The target is an RNAP delta factor from Clostridiales Family XVII. Incertae Sedis: MQVTDAAYEVLKEHGQPMEVQDLLDETLRKLGQDREARQVARIYTEINLDVRFQYRGNSMWGLKEWLPKSVAKGSTGRSGGYDDEENGDVEEDEG

The starting binder is a nanobody: QVQLQESGGGLVQAGGSLRLSCAASGNISSIVSMGWYRQAPGKEREFVAAITRYGYIVYADSVKGRFTISRDNAKNTVYLQMNSLKPEDTAVYYCASNLGRYWGQGTQVTVSS

Co-folded model of the target and the binder:
């Protein structure tokens, strides 16, 4: 099981945004891995690279699929440099 | 393509302090974490600390309470403030982005007793 798939399932099971420490701890538990600093850093870095995850501010993380369509468009540039595609189902074309 | 440039290493007595810097250039938007690793003679490279895009910080247990990582986003630079240095902190310190996708050249830190 990839670490980001485990983190995705943790958030899906939780049903709402989680504080990063809790998300990382539950992800490690689901993977059956010890809380080592390098593994914590790895999981968090991979979460940041994965488009399914959305930073919500104040150390909270959620799934991009939870964003309302209008919020996802109103808060981002479609070409923005991060996750902007937010990729709810609101169209932003081309690009 | 990311380039990382370290600075700030040197020789210091036990109990002393040093501040390392790592400036990133190139494809900055691809960087989601920056951090430090170290390798002492005859030992494996080990994780020291990392800071992520949104400010989450992780330290290895051996340096907690003594080292502080920080970031200046305007300069794309990460710092490692190393206090209460011990001879066992002697190593080459490497800056890395995204957990070693890109590495700096390393800077020597030597702590004399």
């Amino acid at each position: 099981m990839q670490v980001t798939d485990a983190a995705y399932e943790v958030l899906k099971e939780h049903g709402q945004p989680m504080e990063v420490q809790d998300l990382l701890d539950e992800t490690l538990r689901k993977l059956g891995q010890d809380r080592e600093a390098r593994q914590v850093a790895r999981i968090y870095t991979e979460i940041n690279l994965d488009v399914r995850f959305q930073y919500r501010g104040n150390s909270m993380w959620g799934l991009k699929e939870w964003l309302p369509k209008s919020v996802a468009k109103g808060s981002t540039g479609r070409s923005g440099g991060y996750d902007d595609e937010e990729n709810g189902d609101v169209e932003e074309d081309e690009g | 393509q990311v380039q990382l440039q370290e600075s700030g290493g040197g020789l210091v007595q036990a109990g002393g302090s040093l501040r390392l810097s790592c400036a990133a250039s190139g494809n900055i938007s691809s960087i989601v974490s920056m951090g430090w690793y170290r390798q002492a003679p005859g030992k494996e490279r080990e994780f020291v600390a990392a800071i992520t895009r949104y400010g989450y910080i992780v330290y290895a247990d051996s340096v907690k309470g003594r080292f502080t990582i920080s970031r200046d986003n305007a300069k794309n630079t990460v710092y490692l403030q190393m206090n209460s240095l011990k001879p066992e902190d002697t190593a080459v310190y490497y800056c890395a982005s995204n957990l070693g996708r890109y590495w700096g050249q390393g800077t020597q830190v030597t702590v004399s007793s």

The site is mostly helical. Target V20, L24, V40 and Y44 offer a hydrophobic patch, A41 and T45 lie beside the basic R38 and R42, and strands contribute Y55 and W61. The nanobody meets this surface with its three CDRs and framework F47. Numbering runs sequentially along each chain, not by an antibody scheme. Every structure, gain, loss and neutral result here is computed rather than measured.

We begin with T52A and Y56I in CDR2. All told, this variant is predicted to bind much more strongly and becomes the baseline, the design that further changes build on. Binder A52 rests against target Y44, as the threonine did. Binder I56 keeps target V20 and Y44 but gives up L24 and the hydrogen bond to Q21. The pose adjusts: binder V58 leaves target A41, and the backbone of binder R53 gains a hydrogen bond to target Y44. Smaller side chains may let the loop settle better, though neither change can be credited alone.

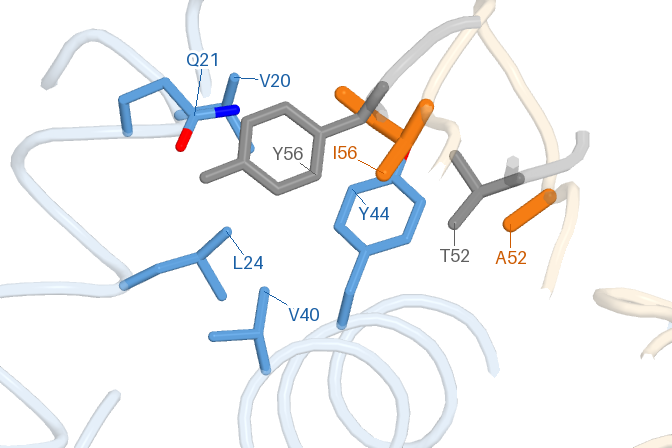
Y56I and T52A beside target V20, Q21, L24 and Y44, with old side chains gray, new ones orange and target residues blue. Here and below, any dashes link polar atoms that lie close in one sampled model; a bond that most other predictions lack is treated as absent in the text.

With S30R and I56T, the binder is expected to bind far less tightly, so the baseline stays. No reliable pose emerges. Binder S30 had no lasting contact, whereas I56 lay against target V20 and Y44. A small, polar threonine plausibly suits that patch poorly, but the arginine may contribute.

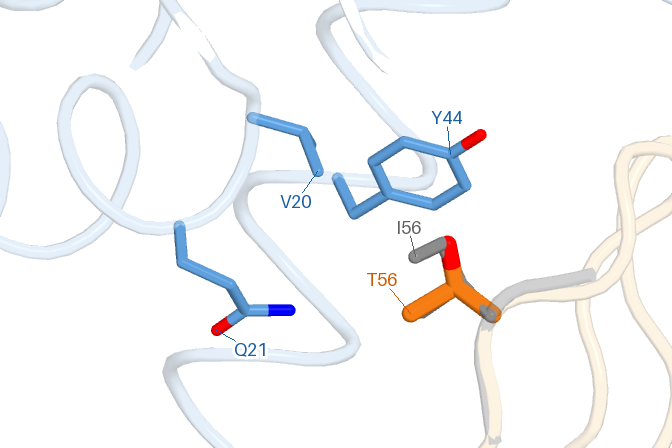
I56T overlaid on the earlier pose, near target V20, Q21 and Y44.

The next step pairs R53N with L99R. The predicted outcome is a large loss, and both are dropped. The variant cannot be placed with confidence, but binder L99, in CDR3, had leaned on target R42 and T45, so an arginine there could meet charge repulsion.

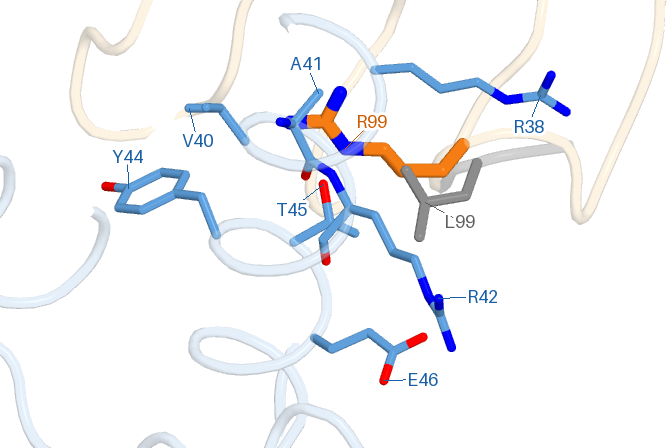
L99R overlaid on the earlier pose, among target R38, A41, R42 and T45.

S33T, in CDR1, gives a variant that binds more strongly in the model, and it is carried forward. Threonine preserves the serine's hydrogen bond to target T45 while adding a methyl group. As the nanobody shifts, its N98 meets target T45 and its F47 loses target A41. The branched side chain may hold the hydroxyl more steadily.

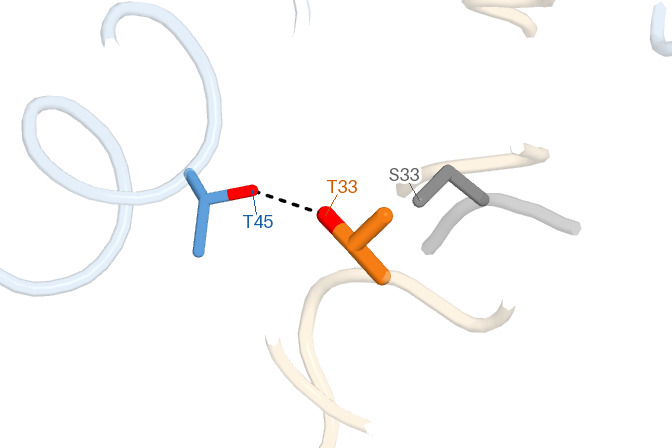
S33T next to target T45.

With L99F, binding is expected to be much weaker, and leucine stays. In the baseline it covers target A41, R42 and T45; the ring instead contacts R38, A41 and R42 in an altered pose. Both side chains are hydrophobic, so shape is the likelier problem.

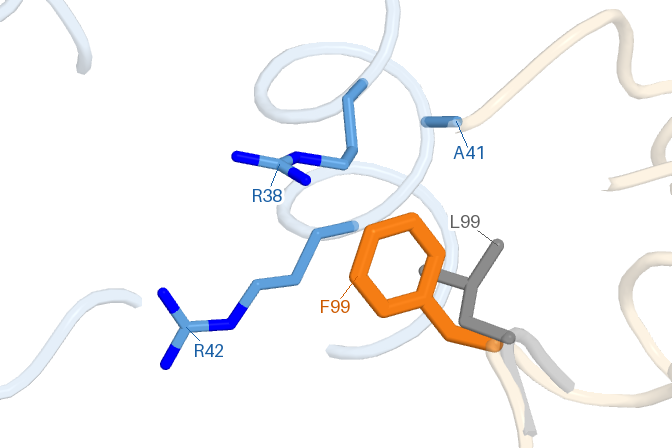
L99F with target R38, A41 and R42, the old binder superposed on the new pose.

For T33N with A50H, the computed outcome is a large loss, and neither is kept. There is no trustworthy pose to inspect. Asparagine could disturb the hydrogen bond from binder position 33 to target T45, and histidine may be too bulky where binder A50 just grazes target A41.

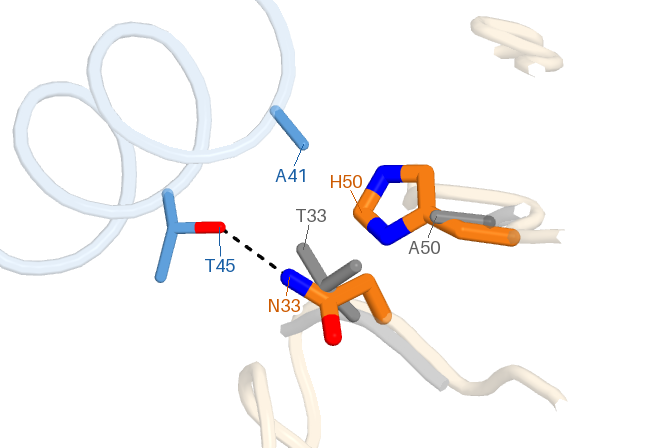
T33N and A50H near target A41 and T45.

Taken together, I56Q and L99W are predicted to weaken binding greatly and are discarded. The binding geometry is uncertain here too. Judging from the baseline, glutamine brings a polar amide to target V20 and Y44, while tryptophan puts a large ring where leucine fitted along the target helix.

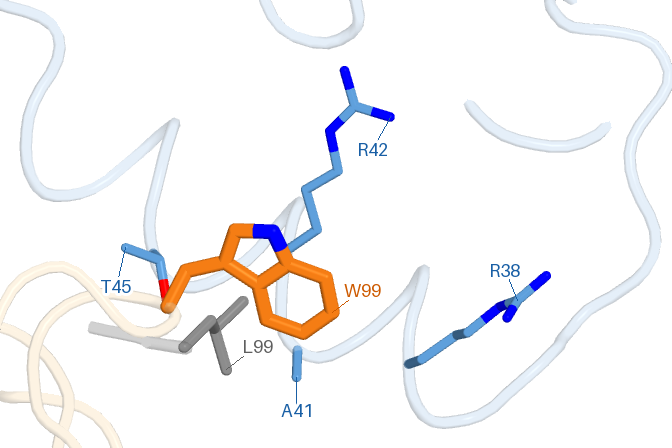
L99W beside target R38, A41, R42 and T45.

With G55N and I56F, the binder is expected to bind more tightly, and both enter the baseline. Binder F56 keeps target V20 and Y44 and adds L24 and V40, while binder F47 regains target A41. Binder G55 only brushed target E91 and D93, and N55 finds no stable partner. Fuller coverage of the hydrophobic patch is the natural explanation, although this step does not separate the changes.

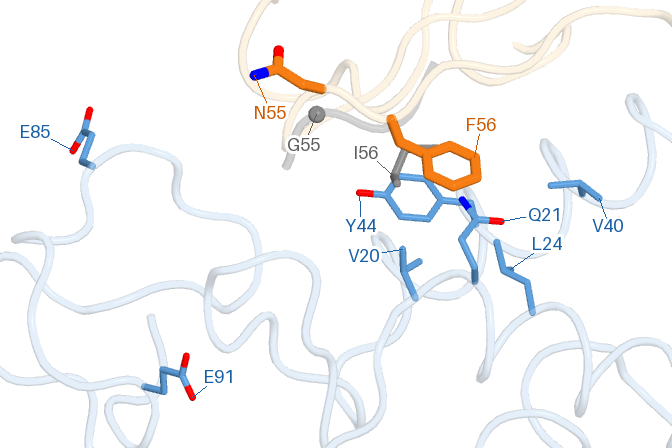
I56F and G55N with target V20, L24, V40, Y44 and E91.

A50V with Y54N comes out as a predicted loss and is set aside. Binder V50 now sits against target A41, but N54 trades the tyrosine's packing with target Y55 and W61 for a hydrogen bond to Y44. Binder R53 loses its backbone bond, binder V32 leaves target T45, and target V40 passes from binder F56 to V58. The new contacts apparently fail to repay those losses.

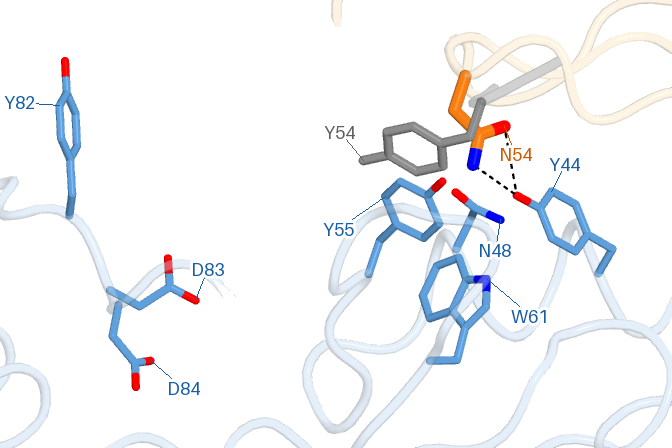
Y54N among target Y44, N48, Y55 and W61.

All told, the A50S variant is modelled to bind about as well as the baseline, which keeps alanine. Either side chain only skims target A41, so the added hydroxyl seems to have little to do.

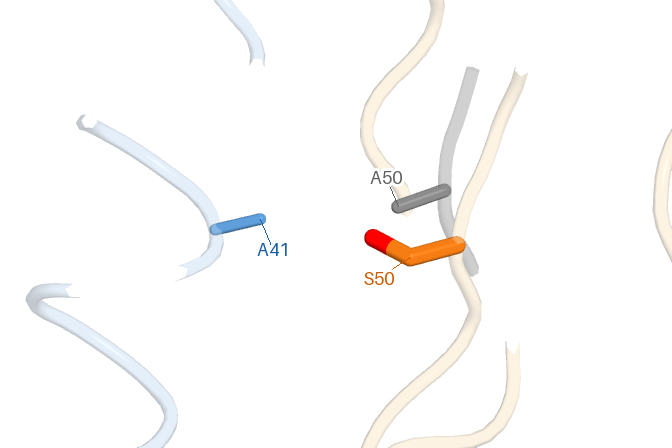
A50S beside target A41.

With F56L and L99Y, the binder is expected to bind less tightly, and the baseline stands. Binder L56 holds target V20, L24 and Y44 but not V40, which binder V58 picks up. Binder Y99 retains only target R42, and binder T33 loses its packing against target T45. Thinner coverage at either site could be responsible.

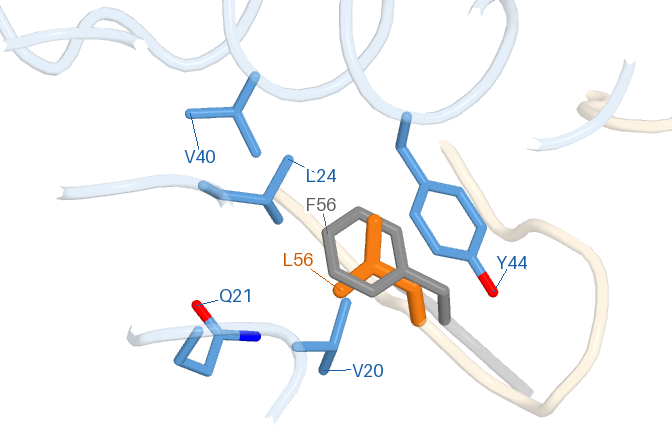
F56L with target V20, L24, V40 and Y44.

Combining Y54L with L99Y brings a large predicted loss, so neither is adopted. Binder L54 reaches target Y55 but not W61. Binder Y99 contacts target R42, T45 and E46, even hydrogen bonding to E46, while binder T33 again loses its packing on target T45. Leucine is probably a poor substitute for a ring spanning the target's aromatic pair, though position 99 may share the blame.

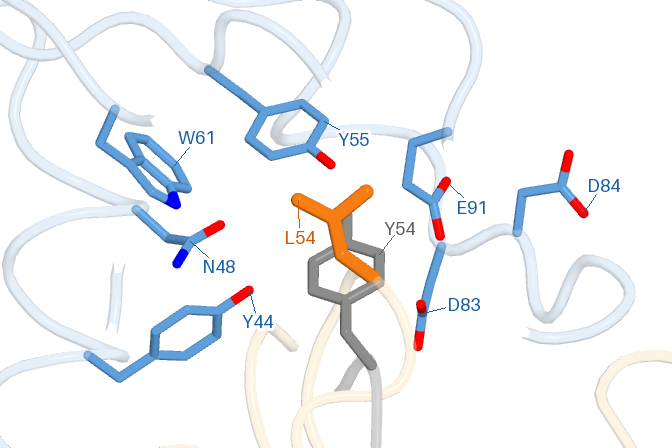
Y54L near target Y44, N48, Y55 and W61.

The variant carrying Y54T and F56I is computed to bind far more weakly and is not pursued. It has no dependable pose. Both changes remove rings that covered target surface; since isoleucine at binder position 56 served in earlier baselines, I suspect Y54T more.

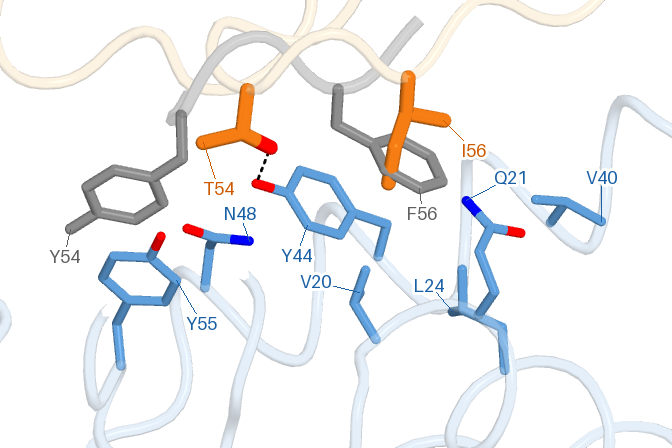
Y54T and F56I with target V20, L24, V40, Y44 and Y55.

With N98R, in CDR3, much looser binding is expected, and asparagine remains. In this baseline binder N98 makes only glancing contact with target T45, and the variant's placement is uncertain. Bulk or charge might matter, but the contacts do not explain so large an effect.

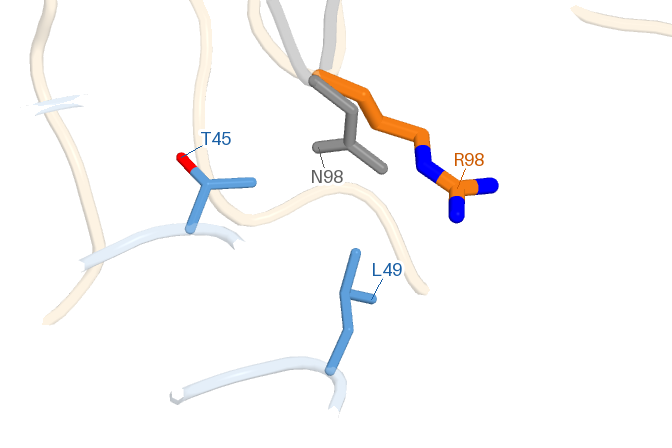
N98R overlaid on the earlier pose, near target T45 and L49.

The predicted outcome of V32I with R53N is a loss, leaving the baseline in place. Binder I32 touches target T45, N48 and L49 just as valine did. Binder N53 keeps the backbone bond to target Y44 and adds a hydrogen bond to N48. The pose moves, but these contacts offer no clear reason for the decline.

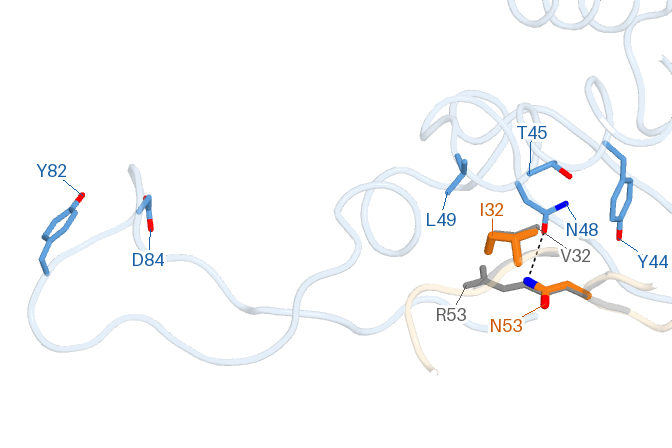
R53N and V32I beside target Y44, T45, N48 and L49.

Overall, the Y59F variant is predicted to bind much the same, and tyrosine is retained. Either ring scarcely reaches target A37, which suggests the hydroxyl matters little at this edge of the interface.

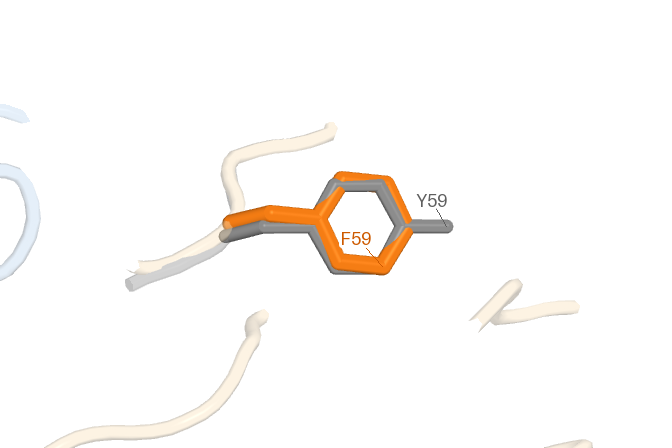
Y59F, with no target residue near enough to draw.

With L99D, the binder is expected to bind about as tightly, and the baseline keeps leucine. Aspartate gives up target A41 and T45 but stays against R42 and forms a salt bridge with R38. Binder Y37 also meets target R38, while binder T33 loses packing against target T45. Complementary charge seems to compensate for the lost hydrophobic contact.

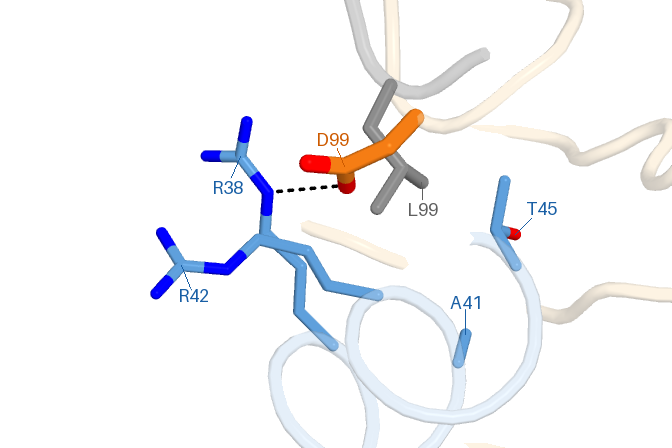
L99D with target R38, A41, R42 and T45.

The best design carries S33T, T52A, G55N and Y56F, has a confidently modelled interface, and is predicted to bind far more strongly than the start: QVQLQESGGGLVQAGGSLRLSCAASGNISSIVTMGWYRQAPGKEREFVAAIARYNFIVYADSVKGRFTISRDNAKNTVYLQMNSLKPEDTAVYYCASNLGRYWGQGTQVTVSS

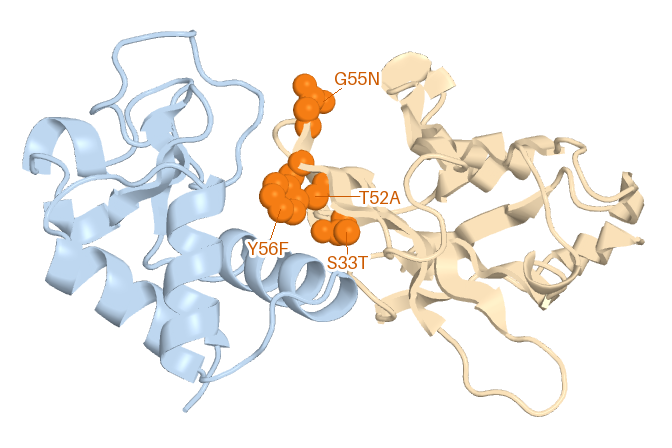
The final complex, target pale blue and binder pale orange, with side chains that differ from the start as orange spheres.

The predictions favor a CDR2 with aromatic side chains at binder positions 54 and 56: tyrosine against target Y55 and W61, and phenylalanine across target V20, L24, V40 and Y44. Beside them, the binder's small A52 and the backbone of R53 engage target Y44. At binder position 33, threonine is preferred to serine as the hydrogen-bond partner of target T45, the only gain traced to a single change. Binder V32, F47 and V58 supply further hydrophobic contact along that helix.

At binder position 99, the predictions accept either leucine for packing or aspartate to pair with target R38, and every variant with an aromatic or arginine there fares worse. They also argue against arginine at binder position 98 and, on the evidence of paired changes only, against polar side chains at 56, larger ones at 50 and removing the ring at 54. An extra hydrogen bond is no guarantee of better predicted binding, particularly when existing packing is lost.